This site on pyruvate kinase from Paenibacillus poses a problem of mixed chemistry. A binder has to cover hydrophobic side chains on a helix and neighbouring strands while accommodating the glutamates and arginines among them. The structures and binding effects described here are computed estimates that only experiment could confirm.

Target sequence: MELAVLEGFEGSYAIIEIDGQTRDIERRLVEPKAKEGDVLKWDGAKWMVDPEATSERSDRMKKLMDELWED

Starting nanobody: QVQLQESGGGLVQAGGSLRLSCTASGRTYGIIATGWFRQAPGKEREFVATVSKSGSSTDYADSVKGRFTISRDNAKNTVYLQMNSLKPEDTAVYYCAALALYNLLTLEYKAYWGQGTQVTVSS

Structure prediction before any mutation:
């Protein structure tokens, strides 16, 4: 699995999750536009936002939240 | 992976107020919703209130609407239940529960529960 999820930033570090495990990496190794919840793919030099994977995860998250608040 | 600690329970006279707190620790980024449940002696555990991580979605049991307010302070990883106009029927052990992702990519999740805090409302 070469996909990660961006949790956020702390100072000069980015906190990402790969395969269920959190890692701190240098912030400059993450695409500047990346935001919390984006799915990232390593391109050989940087963690770049994968727009299709990000959109798919966002759609699944929205479905999950809708189900949780379903009355 | 997520630990929840309730506080703020106690003994209060009917008509009074209490504020419960639920502080999360561990892998808290994955929390997607936090809520309160309660269980009175001899009764099933019942839903009280829930709030989404963003704070934008809330829901309440009919029995507490207008009297209880749930809120959150994400900087402190804490969810509050403000309980006003308390009645003897509100007497119960109050449990904090969180739904949290344990895999952020796959969105697999489970519920985590606190140990409970006693609220007793005397007439």
């Amino acid at each position: 699995m070469e996909l990660a999820v961006l949790e956020g930033f702390e100072g000069s570090y980015a906190i990402i999750e790969i395969d269920g495990q959190t890692r701190d990496i240098e912030r400059r190794l993450v695409e500047p536009k990346a935001k919390e919840g984006d799915v990232l793919k390593w391109d050989g030099a940087k963690w770049m936002v994968d727009p299709e994977a990000t959109s798919e995860r966002s759609d699944r998250m929205k479905k999950l939240m809708d189900e949780l608040w379903e009355d | 992976q997520v630990q929840l600690q309730e506080s703020g329970g106690g003994l209060v006279q009917a008509g009074g107020s209490l504020r419960l707190s639920c502080t999360a620790s561990g892998r808290t980024y994955g929390i997607i919703a936090t809520g309160w449940f309660r269980q009175a002696p001899g009764k099933e555990r019942e839903f009280v209130a829930t709030v989404s991580k963003s704070g934008s979605s809330t829901d309440y049991a009919d029995s507490v609407k207008g009297r209880f307010t749930i809120s959150r302070d994400n900087a402190k990883n804490t969810v509050y239940l403000q309980m006003n106009s308390l009645k003897p029927e509100d007497t119960a052990v109050y449990y904090c529960a969180a739904l949290a992702l344990y895999n952020l990519l796959t969105l697999e999740y489970k519920a985590y529960w606190g140990q409970g805090t006693q609220v007793t409302v005397s007439s």

Numbering is sequential along each chain, with no antibody scheme. Initially, the binder's CDR3 reaches both strands and helix, CDR1 meets the helix and the target's E7 and E17, and CDR2 lies against the target's W69. Every change is made to the binder and compared with the incumbent, the best design so far.

## Round 1: I32Q/D59F

I32Q/D59F is predicted to destabilize binding. In CDR1, I32 rests against the target's M61, M65, L64 and L68, whereas glutamine keeps only the methionines. In CDR2, F59 loses the aspartate's faint contact with target W69. A polar amide probably suits this greasy helix face poorly, though either change could be responsible.

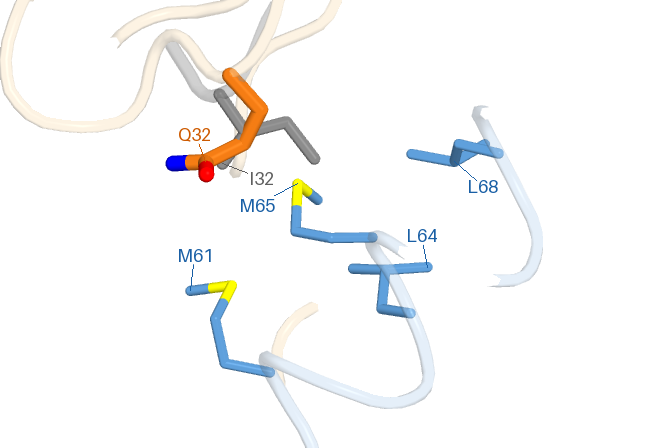
Close-up of I32Q with target M61, L64, M65 and L68, showing the old side chain in gray, the new in orange and target residues in blue. These views use one predicted model apiece and draw its polar contacts as dashes; the text goes by what most predictions agree on, which may be fewer bonds.

## Round 2: R27K/N103R

With R27K/N103R in place, the binder roughly matches the incumbent's predicted affinity. Lysine preserves CDR1's salt bridge to target E17, so either cation seems to serve. In CDR3, R103 settles against target G20, which asparagine only grazed, without evident benefit. The starting design stays.

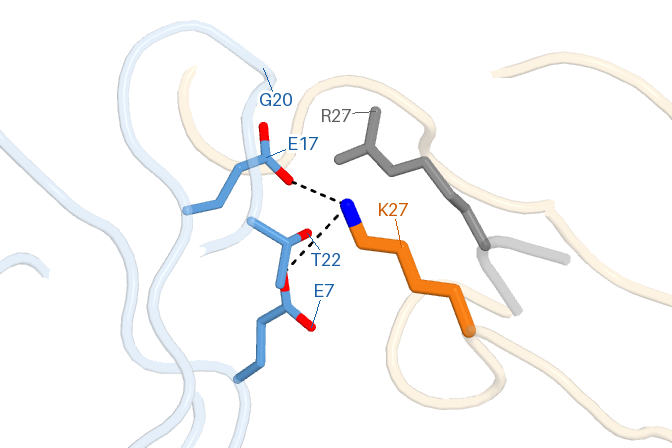
R27K is shown with target E7, E17, G20 and T22.

## Round 3: Y102M/L107V

Modelling suggests that Y102M/L107V, both in CDR3, leaves affinity about the same. The shorter V107 keeps target R60 and M61 but no longer reaches R57, while position 102 stays peripheral. Binder S52 also loses target W69. These losses appear affordable, but neither change is kept.

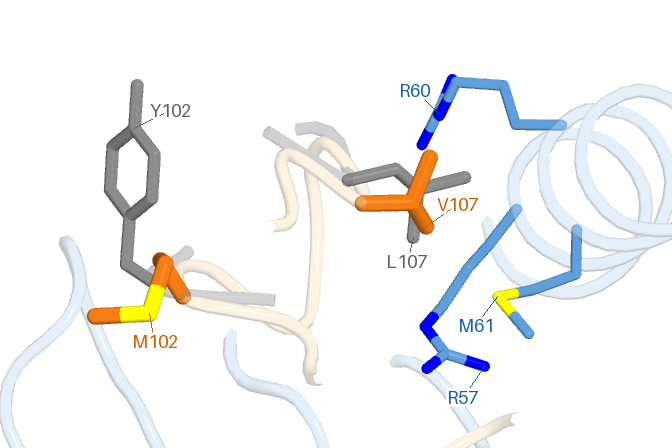
L107V and Y102M are shown with target R57, R60 and M61.

## Round 4: S57F/L101I

S57F/L101I produces far looser predicted binding. Binder S57 originally lies against target W69, and L101 brushes the target's R57, M61 and L64. The variant cannot be placed reliably, so crowding by phenylalanine or by isoleucine's branch is only a guess.

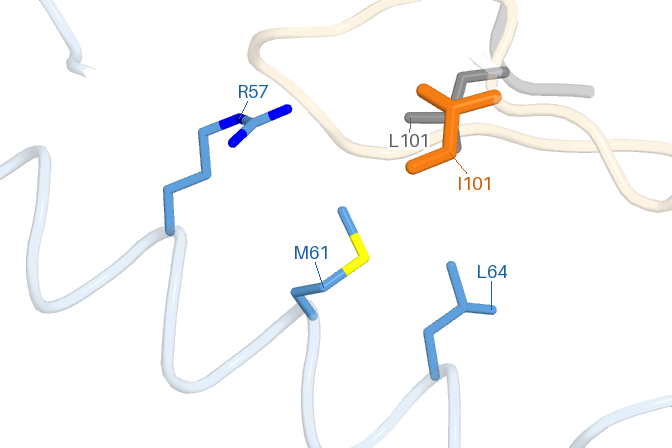
L101I is shown with target R57, M61 and L64.

## Round 5: I32L/L104F

I32L/L104F brings a large predicted loss of affinity. Binder I32 covers the helix, while L104 in CDR3 sits against target V5, E7 and E17, its backbone hydrogen-bonding to E17 and R57. No dependable complex emerges. A ring might displace that backbone, but reshaping position 32 could also matter.

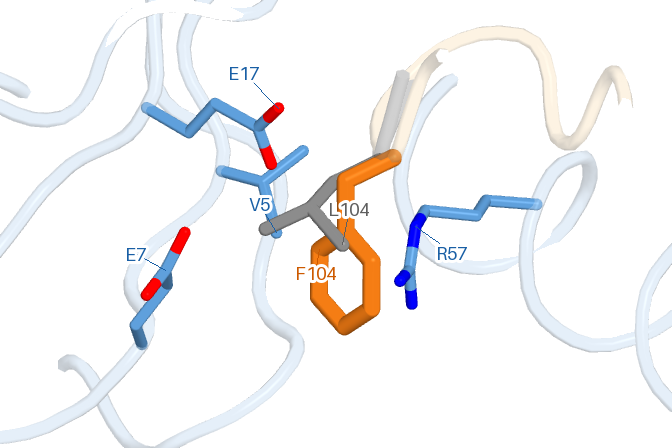
L104F is shown with target V5, E7, E17 and R57.

## Round 6: S52Y/L104H

S52Y/L104H likely makes the nanobody a looser binder, though its placement is uncertain. One ring replaces the small CDR2 serine beside target W69, and another replaces the leucine against the strands. Either may be hard to accommodate.

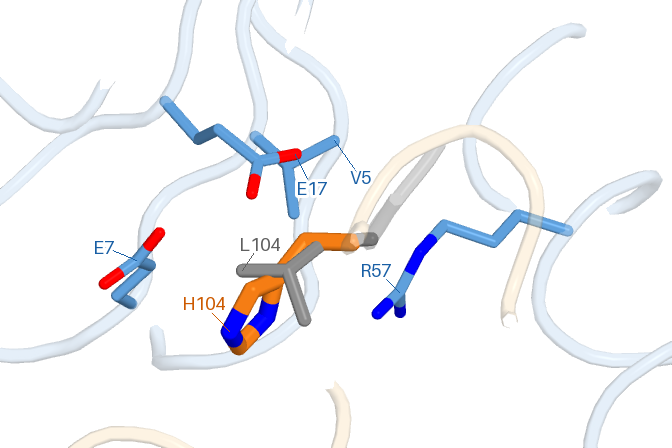
L104H is shown with target V5, E7, E17 and R57.

## Round 7: S57A/L104N

The computed verdict on S57A/L104N is that it weakens binding. Binder A57 still touches target W69. N104 keeps the backbone bonds and adds hydrogen bonds to target E7 and E17, although it stops packing against E7. Those new bonds may not repay the cost of stripping water from polar groups; the contacts alone do not explain the loss.

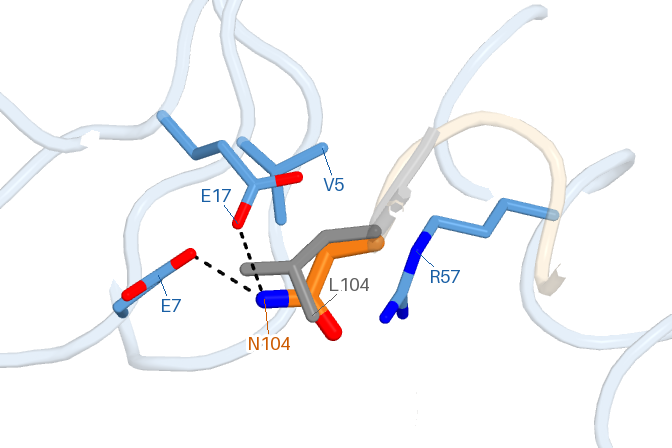
L104N is shown with target V5, E7, E17 and R57.

## Round 8: Y29K/L105I

Carrying Y29K/L105I, the binder falls far short of the incumbent in the prediction. Y29 in CDR1 originally leans on target E7. L105 in CDR3 nestles among target L3, V5 and V39, with a backbone hydrogen bond to R60. The variant has no trustworthy position. Lysine ought to suit a glutamate, which casts some suspicion on isoleucine's branching near the backbone.

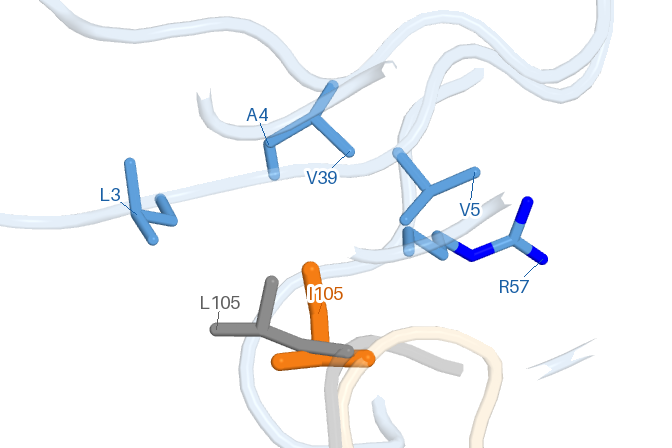
L105I is shown with target L3, A4, V5, V39 and R57.

## Round 9: Y29S/Y109V

Upon Y29S/Y109V, the modelled binder loses affinity. Both tyrosines shrink, one from against target E7 and the other, in CDR3, from against target L64. Removing that much surface together may be costly, but the resulting arrangement is too uncertain to tell.

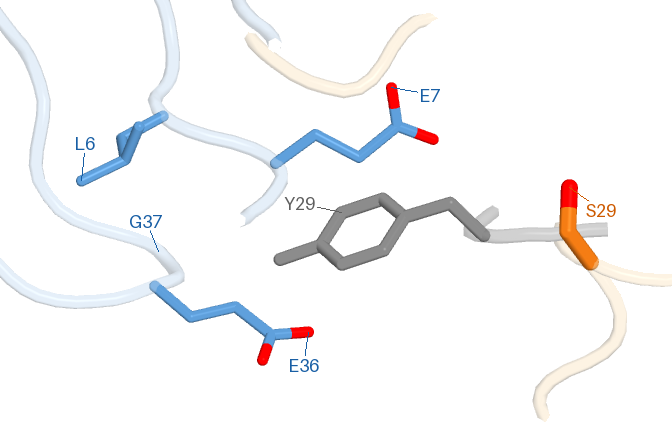
Y29S is shown with target L6, E7, E36 and G37.

## Round 10: Y102E/L104G

Y102E/L104G gives predicted binding about equivalent to the incumbent's. Glycine surrenders leucine's packing but retains the backbone bonds to target E17 and R57, while E102 remains marginal. Elsewhere, binder Y29 gains target T22, and target W69 trades the binder's A33, S52 and S57 for F37 and a hydrogen bond from T50. The backbone at 104 may matter more than its side chain, although these rearrangements could be compensating. The pair is not kept.

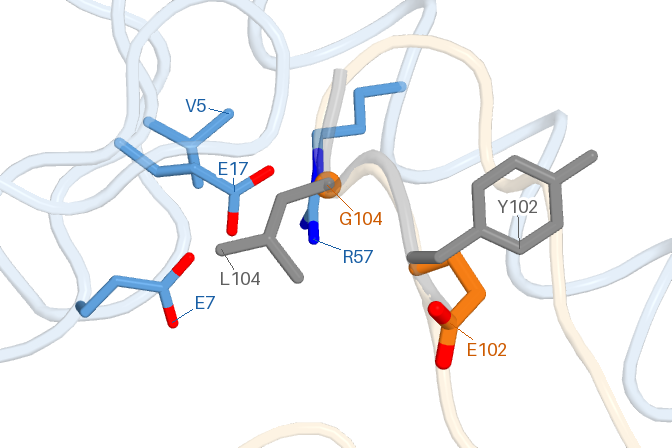
L104G and Y102E are shown with target V5, E7, E17 and R57.

## Round 11: R27I/Y29W

For R27I/Y29W, predicted affinity drops steeply. Isoleucine cannot form arginine's salt bridge to target E17, and tryptophan adds bulk where tyrosine met target E7. Lacking a reliable complex, we can only infer that this acidic patch disfavors a greasier, less positive CDR1.

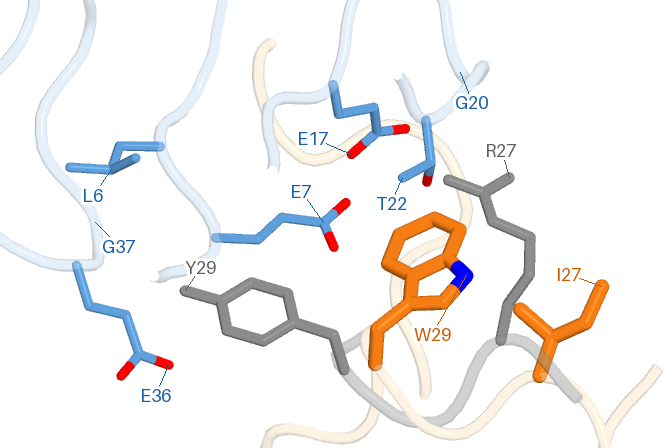
Y29W and R27I are shown with target L6, E7, E17, G20, T22, E36 and G37.

## Round 12: S57T/T58I

S57T/T58I probably binds neither more tightly nor more loosely, by the prediction. In CDR2, T57 maintains serine's contact with target W69, while I58 loses an already marginal one. An extra methyl at binder position 57 seems acceptable, but the incumbent stands.

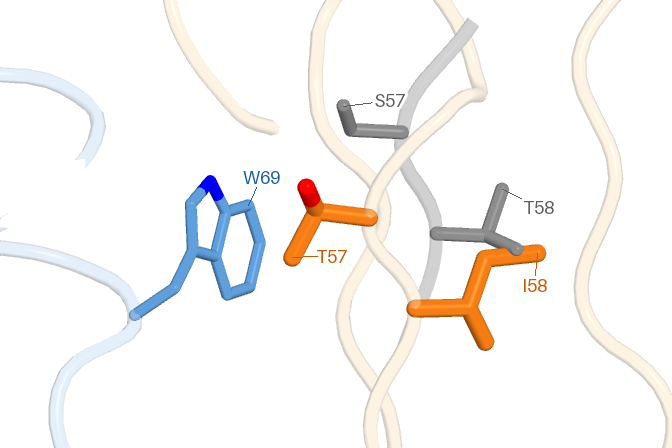
S57T and T58I are shown with target W69.

## Round 13: L105T/Y109S

L105T/Y109S is computed to be strongly destabilizing for the complex. Small hydroxyl-bearing residues replace the leucine against target L3, V5 and V39 and the tyrosine against target L64. The binder's position becomes unresolved, plausibly because CDR3 loses hydrophobic cover on both strands and helix.

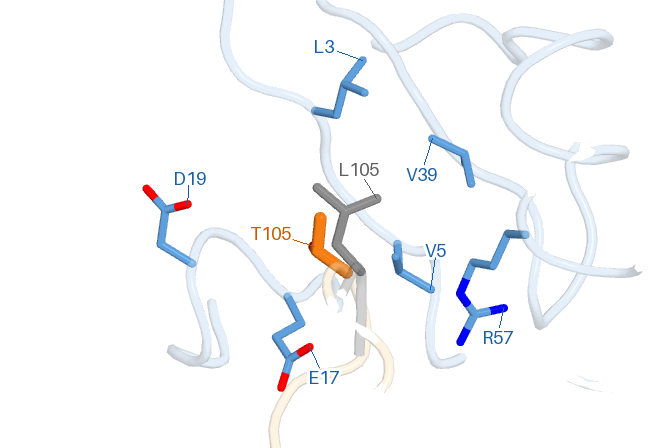
L105T is shown with target L3, V5, E17, D19, V39 and R57.

## Round 14: L99K/Y102I

With L99K/Y102I, the binder is predicted to outperform the incumbent. In CDR3, L99 simply touches target L68. Lysine keeps that contact, adds W69, hydrogen-bonds to the L68 backbone and forms a salt bridge with target D71. Its hydrocarbon stem and charged tip suit this greasy yet acidic end of the target.

Binder Y109 also gains L68, while S52 loses W69 and L104 loses E7. Since I102 remains peripheral, lysine is the likelier contributor, though it is not tested alone. Both changes carry forward.

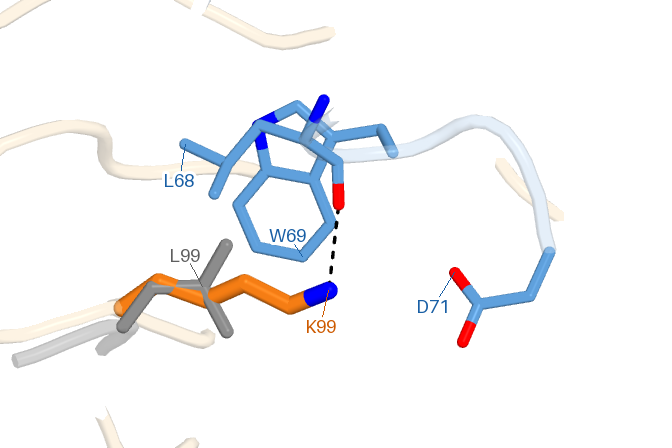
L99K is shown with target L68, W69 and D71.

## Round 15: Y29S/S52D

Modelling indicates that Y29S/S52D gains affinity over the new incumbent. S29 replaces tyrosine's packing with a hydrogen bond to target E7, while D52, like serine, only skims target M65. Binder K53 gains a salt bridge to target E36, and L104 recovers E7. Y29S also appeared in the unfavorable round 9, so the accompanying change or background evidently matters. Both changes are kept.

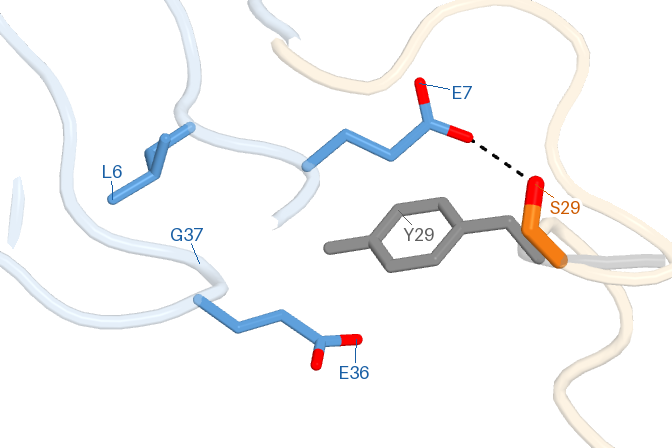
Y29S is shown with target L6, E7, E36 and G37.

## Round 16: A33Y/L104W

A33Y/L104W yields much weaker computed binding. Tyrosine replaces a small CDR1 residue against target W69, and tryptophan replaces the leucine against target V5, E7 and E17. No credible arrangement results. Crowding would fit the other aromatic variants at 104, but each has a second change that could share the blame.

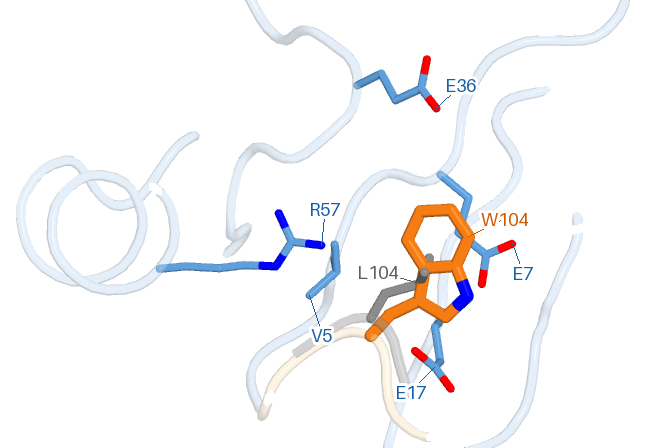
L104W is shown with target V5, E7, E17, E36 and R57.

## Round 17: G30R/Y109V

G30R/Y109V registers a predicted gain in affinity. G30 in CDR1 has no lasting target contact, whereas arginine lies along target E7 and forms salt bridges with E7 and E17. V109 still meets target L64, so a ring there seems dispensable. Binder A33 loses W69 and L105 loses L3, but the added charge pairing plausibly outweighs this. Both changes are kept.

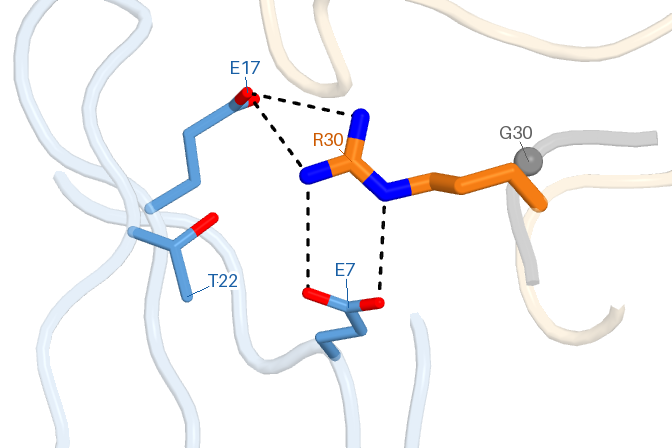
G30R is shown with target E7, E17 and T22.

## What the target wants

The best design is Y29S/G30R/S52D/L99K/Y102I/Y109V, with a confidently modelled interface and far better predicted binding than the start.

Final sequence: QVQLQESGGGLVQAGGSLRLSCTASGRTSRIIATGWFRQAPGKEREFVATVDKSGSSTDYADSVKGRFTISRDNAKNTVYLQMNSLKPEDTAVYYCAAKALINLLTLEVKAYWGQGTQVTVSS

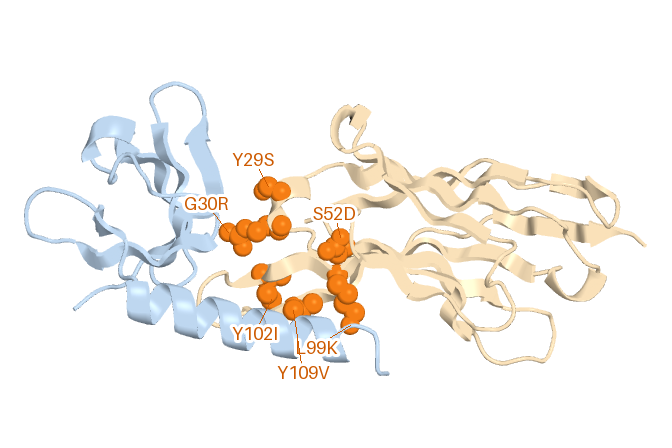
The final complex shows the target in pale blue, the binder in pale orange and side chains differing from the start as orange spheres.

The predictions favor cations and hydrogen-bond donors in CDR1, facing the target's E7 and E17. Binder R30 pairs with both, S29 bonds to E7, and R27 now engages E7 and T22. At binder position 99 they favor lysine, which holds target L68 and W69, although its D71 salt bridge is absent from the final model. Binder F37, T50 and A97 also surround W69.

Along the target helix, they favor aliphatic side chains at binder positions 32, 101, 107 and 109, with valine apparently sufficient at the last two. Against the strands, they favor leucine at 105 and an intact CDR3 backbone at 104 and 105, bonding to target E17, R57 and R60. Binder position 102 is permissive.

Because changes come in pairs, the cautions are inferences: avoid aromatics at binder position 104, beta-branching at 105, a polar residue at 32, loss of charge at 27, and large rings at 33, 52 or 57 near the target's W69.